User: The target is adenylate kinase from the Parcubacteria group: MYPRFVILGAQGAGKGTQAGLLSRHFHIPHISAGDLLRDEVATKSPLGRQIKRIIDRGEMVPDRLMSRLIKNRLSRRDAKKGWIVDGYPRYVAQAKTFDKFARPNVVILLELTDHAAVRRLSGRRVCPHGHIYHIRHSRPRRRGRCNHDGLPLKQRDDDTPTAIRRRLRLYHKVTEPLIEAYRHRGLVVTVDAHPVIHSVYRSLLARINRVWRPLPANKTSRR

The starting minibinder is: EFVLPYDAETLEPKLISFYNENDITLKEIIAIAKRLQKRGEKGELSPKQQKIVKDFIKEMEKEL

Computed backbone of the complex, before any changes:
Amino acid sequence: MYPRFVILGAQGAGKGTQAGLLSRHFHIPHISAGDLLRDEVATKSPLGRQIKRIIDRGEMVPDRLMSRLIKNRLSRRDAKKGWIVDGYPRYVAQAKTFDKFARPNVVILLELTDHAAVRRLSGRRVCPHGHIYHIRHSRPRRRGRCNHDGLPLKQRDDDTPTAIRRRLRLYHKVTEPLIEAYRHRGLVVTVDAHPVIHSVYRSLLARINRVWRPLPANKTSRR
Amino acid sequence: EFVLPYDAETLEPKLISFYNENDITLKEIIAIAKRLQKRGEKGELSPKQQKIVKDFIKEMEKEL
Repeated sequence: MYPRFVILGAQGAGKGTQAGLLSRHFHIPHISAGDLLRDEVATKSPLGRQIKRIIDRGEMVPDRLMSRLIKNRLSRRDAKKGWIVDGYPRYVAQAKTFDKFARPNVVILLELTDHAAVRRLSGRRVCPHGHIYHIRHSRPRRRGRCNHDGLPLKQRDDDTPTAIRRRLRLYHKVTEPLIEAYRHRGLVVTVDAHPVIHSVYRSLLARINRVWRPLPANKTSRR
Repeated sequence: EFVLPYDAETLEPKLISFYNENDITLKEIIAIAKRLQKRGEKGELSPKQQKIVKDFIKEMEKEL
């Protein structure tokens, strides 16, 4: 059985970091929905130009375009022996669409308390050019200054504890039905995301290995 | 050029998900929702969808 993973978790839980580590371990692509969108726009393909026009109008990208990007990406040769998708699906309707062209066999849920998420996210600092730092674990070489441009770092308006708690409440409202749908299918693997990156990763691998059954051994199979 | 068809069960989760995943402010998601509302008034949304967008704007504006 090839790994077909979805990773879920609130902002601050470390989804991208853990997905990257799993990608290297299993030799499977880490597919970020946000990166696919940005990359398609950057290529200036017909679809990328369509997406850019939508974004430039201040509109939401339709689900059908996002689903098309994901479907096209999963059809590439490097994804034939598995994948990990990050940032899609985000709610039940997207999961129903996803099932039409791909079926995950493990859904990873990174759990983090709202308090811990607020603490992690409120430490974010940004320069005017968008370079991102953290006051505790991604500090610039010079306090309060961007490594790239030397400009002052500031906290964004949406990184206050109040704003972060609002986003977390809304995330839970949207994501709980999605998690329950996947849980009813027996797909969910839950991991505590409070520890440091490599401790979370070891726990994640251990839990995946308890439920993950690789293809039967044969002389030509690779991971 | 194109209609954004949503059903009642997808529109609110989509607005919320967009707000959460794009690191935008409360004022910015309200502006996006108001642009959608105006397009809905021009025929791009059903009356049910228009109510969902209106209620979403009302809820988000309470947080300002």

Advisor: Every structure and change in binding described here is predicted, not measured.

User: Does the binder lose affinity with Leu15 to Met, Ile24 to Lys and Leu36 to Pro?

Advisor: Yes, predicted affinity falls sharply. No reliable bound structure emerges, so contacts cannot explain why. Proline may disrupt the binder's second helix, and Lys24 may repel target Arg156.

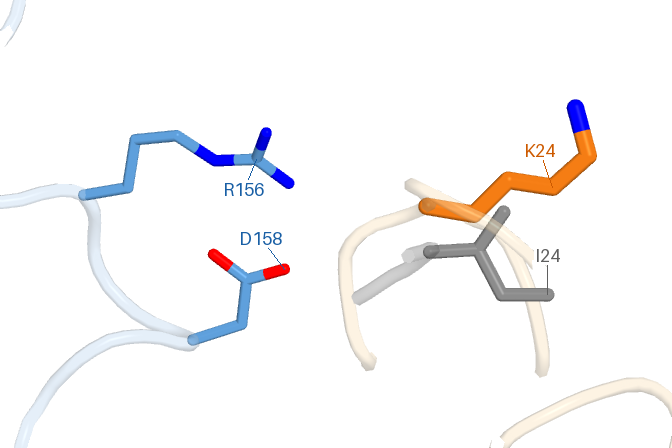
Binder Ile24 to Lys near target Arg156 and Asp158, with the old side chain gray, the new one orange and target residues blue. Throughout, dashed lines are the polar contacts of just the one model drawn; some don't hold up in repeat predictions, and the text doesn't count them.

User: Do Ser17 to Val, Arg39 to Gln and Glu63 to Ile compromise recognition?

Advisor: Yes, predicted recognition is badly compromised. Val17 keeps serine's contacts with target Arg90 and Tyr91, but Gln39 loses the salt bridge to target Glu59, and Ile63 those to Arg166 and Arg169. Removing these charge pairs together may be costly.

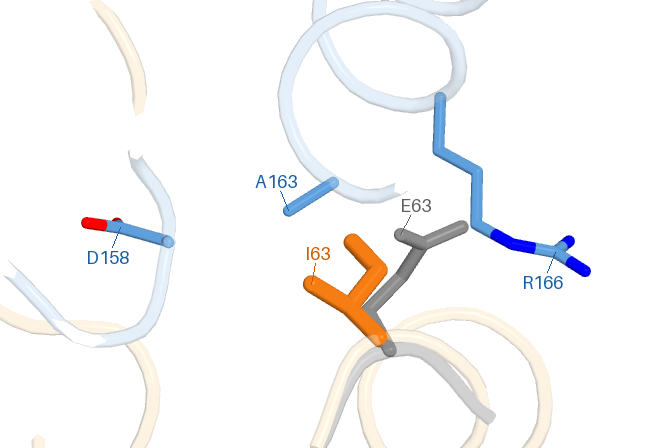
Binder Glu63 to Ile near target Ala163 and Arg166, with the old binder overlaid on the new pose.

User: How does a candidate with Glu21 to Arg, Leu26 to Tyr and Arg39 to Lys fare against the parent sequence?

Advisor: It is predicted to fare far worse. Lys39 still pairs with target Glu59, but binder positions 21 and 26 loosen against target Arg90 and Arg166, respectively. Arg21 probably suits its positively charged surroundings poorly.

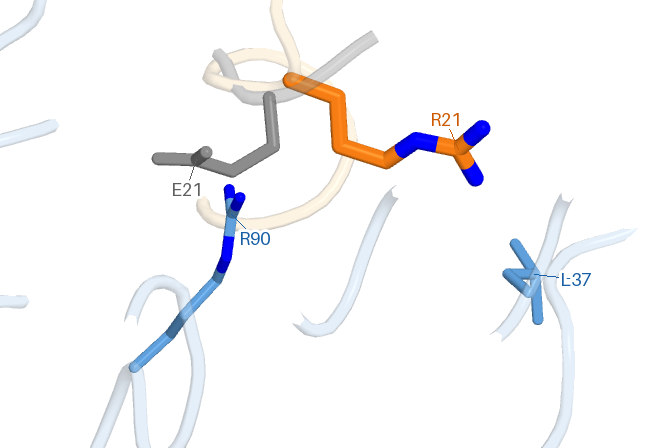
Binder Glu21 to Arg beside target Leu37 and Arg90.

User: Do Val3 to His, Leu4 to Asp and Glu63 to Gly make the association less stable?

Advisor: No, computed stability is about the same. His3 grazes target Arg64, while Asp4 gains contact with target Pro62 and a hydrogen bond to Asp63's backbone. Gly63 gives up the salt bridges to target Arg166 and Arg169, so they seem dispensable or compensated.

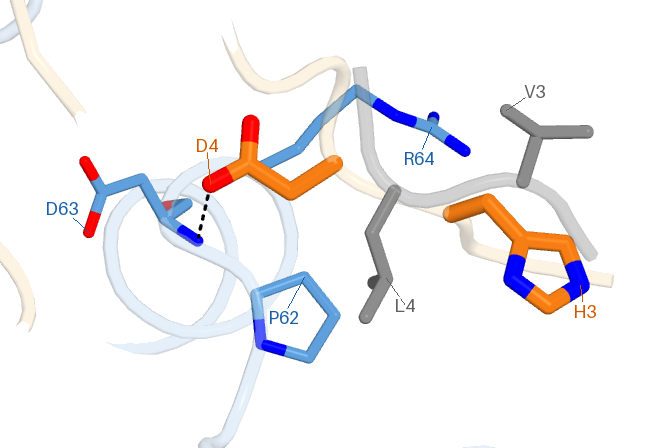
Binder Leu4 to Asp and Val3 to His near target Pro62, Asp63 and Arg64.

User: Would Pro13 to Asn, Tyr19 to Glu and Leu26 to Met likely compromise the binder's hold?

Advisor: Yes, the modelled hold is far weaker, with no dependable complex. The parent's Tyr19 rests against target Arg166, Arg167 and Leu170. Losing its ring may matter, though that effect is not isolated.

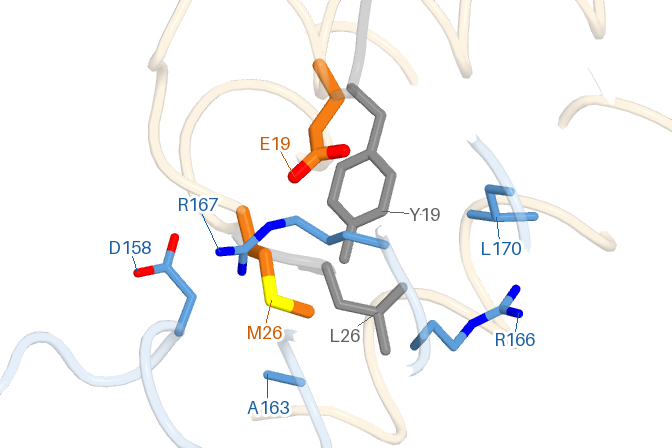
Binder Tyr19 to Glu and Leu26 to Met near target Arg166, Arg167 and Leu170.

User: Is affinity lost with Leu4 to Glu, Ile16 to Phe and Phe18 to Leu?

Advisor: Yes, a large loss is predicted. Phe16 keeps target Leu170 and Val174 and adds Lys173, and Leu18 still meets target Met60. However, binder Asn20 and Asp23 lose hydrogen bonds to target Arg167 and Gln11, perhaps because the resized side chains shift the helix.

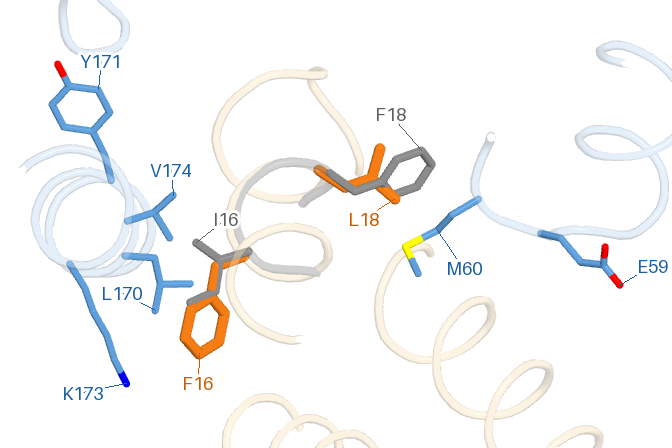
Binder Ile16 to Phe and Phe18 to Leu near target Met60, Leu170 and Val174.

User: Does recognition suffer with Leu15 to Ile, Tyr19 to Met and Glu21 to Asp?

Advisor: Yes, computed recognition suffers greatly. The parent's residues touch target Met60, Leu170 and Arg90, among others, but this candidate cannot be placed reliably. Removing the tyrosine ring is again a possible cause.

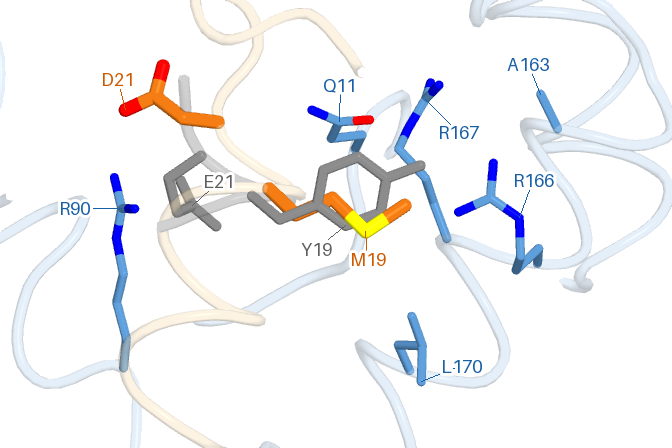
Binder Tyr19 to Met and Glu21 to Asp near target Arg90, Arg167 and Leu170.

User: How does the candidate with Glu12 to Gln and Asp23 to Tyr compare with the parent sequence?

Advisor: It fares worse in the prediction. Gln12 loses the salt bridge to target Lys173. Tyr23 keeps a backbone hydrogen bond to target Arg156 but loses aspartate's links to Gln11 and Arg124. Acidic side chains probably suit these basic neighbors better.

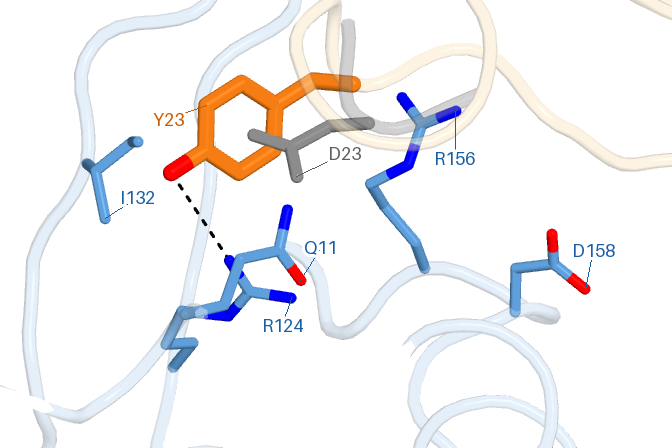
Binder Asp23 to Tyr near target Gln11, Arg124 and Arg156.

User: Do Lys14 to Trp, Tyr19 to Gln and Arg39 to Lys destabilize the association?

Advisor: Yes, it is expected to be much less stable, and its geometry is uncertain. Tryptophan cannot reproduce Lys14's salt bridge to target Asp63, and binder Tyr19 is replaced again. Either could contribute.

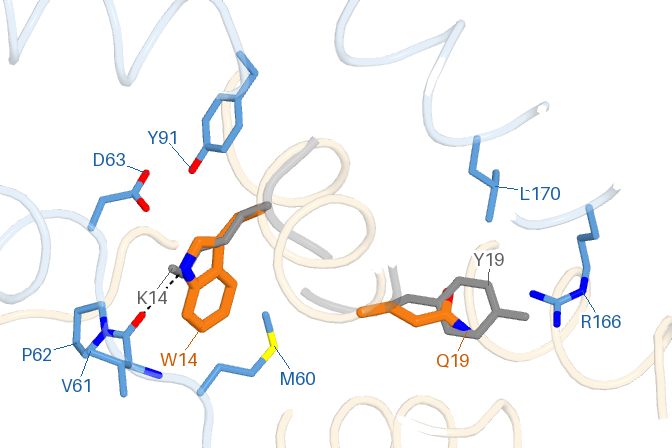
Binder Lys14 to Trp and Tyr19 to Gln near target Asp63, Tyr91 and Leu170.

User: Would Lys14 to Ala and Asn20 to Val likely loosen the hold?

Advisor: Unlikely; the predicted hold tightens, and this becomes the parent sequence. Val20 trades asparagine's hydrogen bonds for packing against target Tyr171 while still touching Arg167, suggesting that this spot favors a nonpolar group. Ala14 loses lysine's bonds to target Val61 and Asp63, but binder Tyr6 now engages both, and binder Asp23 pairs with target Arg156.

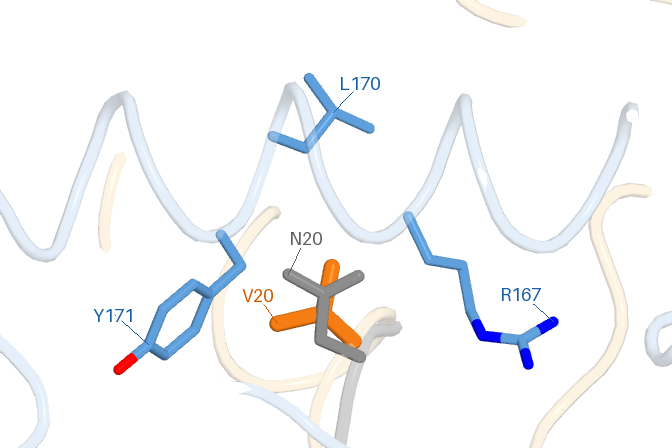
Binder Asn20 to Val near target Arg167, Leu170 and Tyr171.

User: Do Glu21 to Ala, Leu26 to Phe and Arg35 to Lys cost this parent affinity?

Advisor: Yes, computed affinity drops. Ala21 still touches target Arg90, but Phe26 loses leucine's packing against target Arg166, and Lys35 holds target Arg57 without Gly58. Binder Tyr19 and Val20 also lose interactions with target Arg166 and Arg167, so the cost may be distributed.

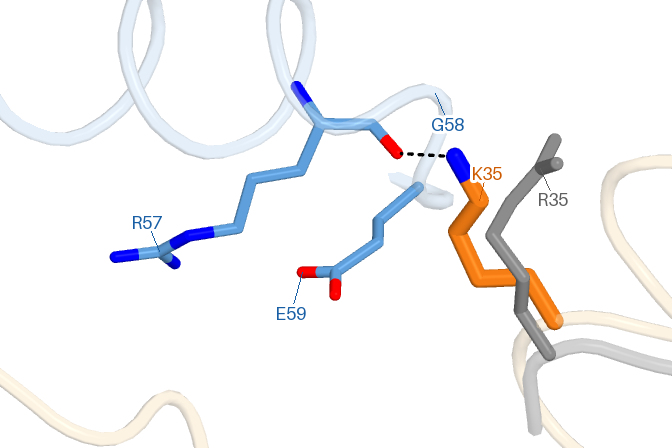
Binder Arg35 to Lys beside target Arg57, Gly58 and Glu59.

User: Do Pro13 to Ala, Ala14 to Lys and Glu21 to Phe compromise recognition?

Advisor: No, predicted recognition improves, making this the parent sequence. Ala13 keeps proline's contact with target Tyr91, and Lys14 regains its bonds to target Val61 and Asp63. Phe21 reaches target Tyr171 as well as Arg90, while binder Val20 adds target Leu170. The ring plausibly extends a nonpolar patch.

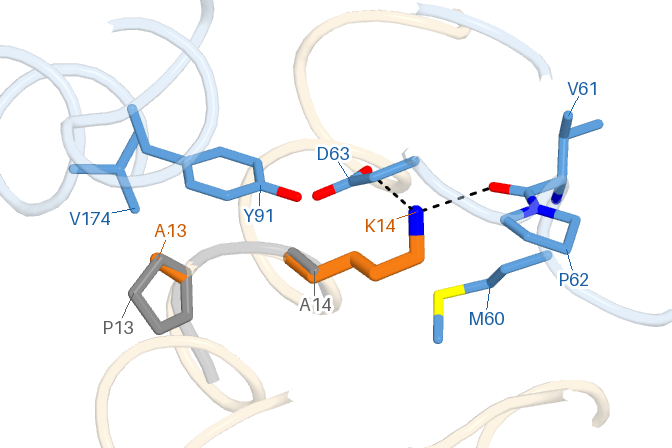
Binder Ala14 to Lys and Pro13 to Ala near target Val61, Asp63 and Tyr91.

User: How does a candidate with Glu12 to Asp, Lys14 to Ala and Phe21 to Tyr fare?

Advisor: It is predicted to fare about equally, so the parent sequence stays. Asp12 keeps the salt bridge to target Lys173, and Tyr21 preserves the ring's contacts. Ala14 sheds lysine's bonds, suggesting they are not essential.

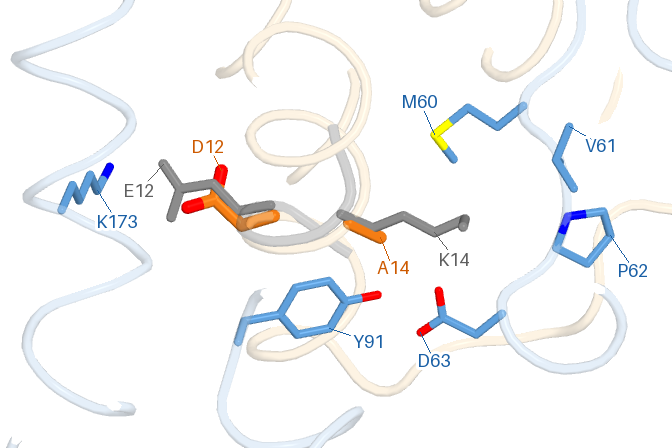
Binder Lys14 to Ala and Glu12 to Asp near target Asp63, Tyr91 and Lys173.

User: Is the association less stable with Tyr6 to Phe, Lys14 to Tyr and Leu36 to Ile?

Advisor: Yes, modelled stability declines. Phe6 and Tyr14 both lose target Asp63, although Tyr14 hydrogen-bonds to the target backbone at Met60 and Val61. Binder position 36 stays peripheral. Since alanine seems tolerated at 14, added bulk or losing Tyr6's contact may be responsible.

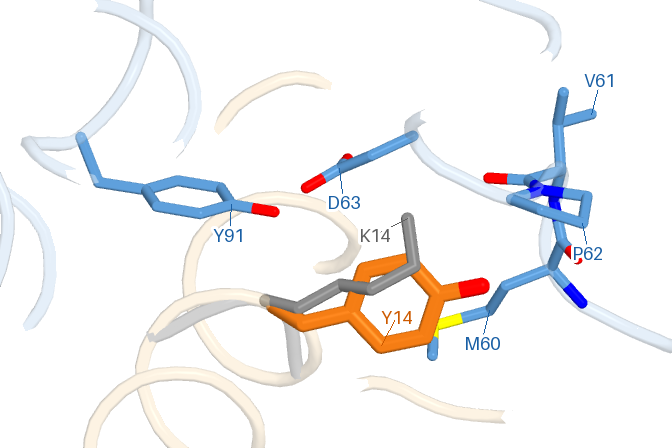
Binder Lys14 to Tyr near target Met60, Val61 and Asp63.

User: Would Phe2 to Trp, Ile24 to Leu and Glu63 to Gln likely weaken the hold?

Advisor: Unlikely; the predicted hold is about the same, and the parent sequence stays. Binder positions 2 and 24 make little contact before or after. Gln63 lies against target Arg166 without glutamate's salt bridges, which again appear dispensable.

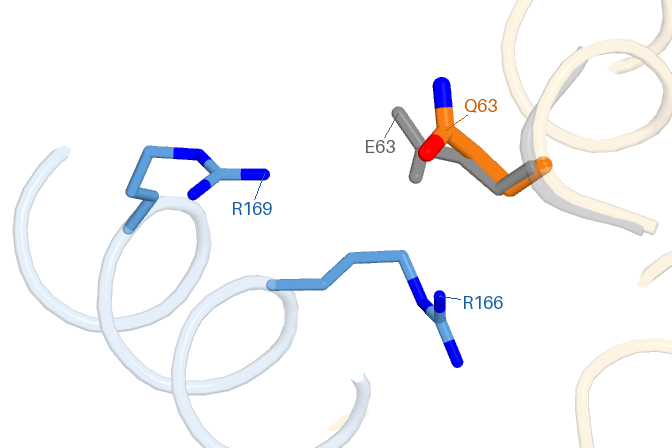
Binder Glu63 to Gln beside target Arg166 and Arg169.

User: Which design is best overall?

Advisor: The one carrying Pro13 to Ala, Asn20 to Val and Glu21 to Phe, with Lys14 restored, is predicted to bind far better than the start: EFVLPYDAETLEAKLISFYVFNDITLKEIIAIAKRLQKRGEKGELSPKQQKIVKDFIKEMEKEL

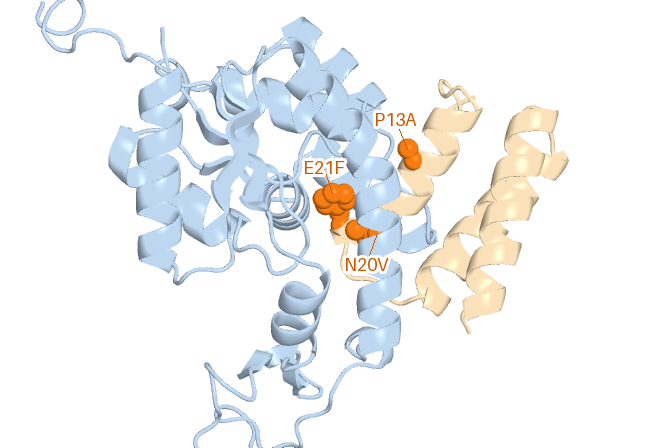
The final complex, with the target pale blue, the binder pale orange and side chains differing from the start as orange spheres.

User: What does this target want from a binder?

Advisor: The predictions favor a largely nonpolar face on the binder's first helix. Leu15 and Phe18 cover target Met60, Ile16 and Tyr19 meet target Leu170, and valine at 20 with an aromatic ring at 21 reaches target Tyr171.

Around that face, they favor complementary charges: acids at binder positions 12 and 23 for target Lys173 and Arg156, and binder Arg39 for target Glu59. Binder Arg35 bonds to the target backbone at Arg57 and Gly58. Binder position 14 accepts lysine or alanine, and 63 need not be charged.

They disfavor candidates that replace binder Tyr19 or put a large aromatic at 14, arginine at 21 or proline at 36. Because every substitution comes with others, each preference remains an inference.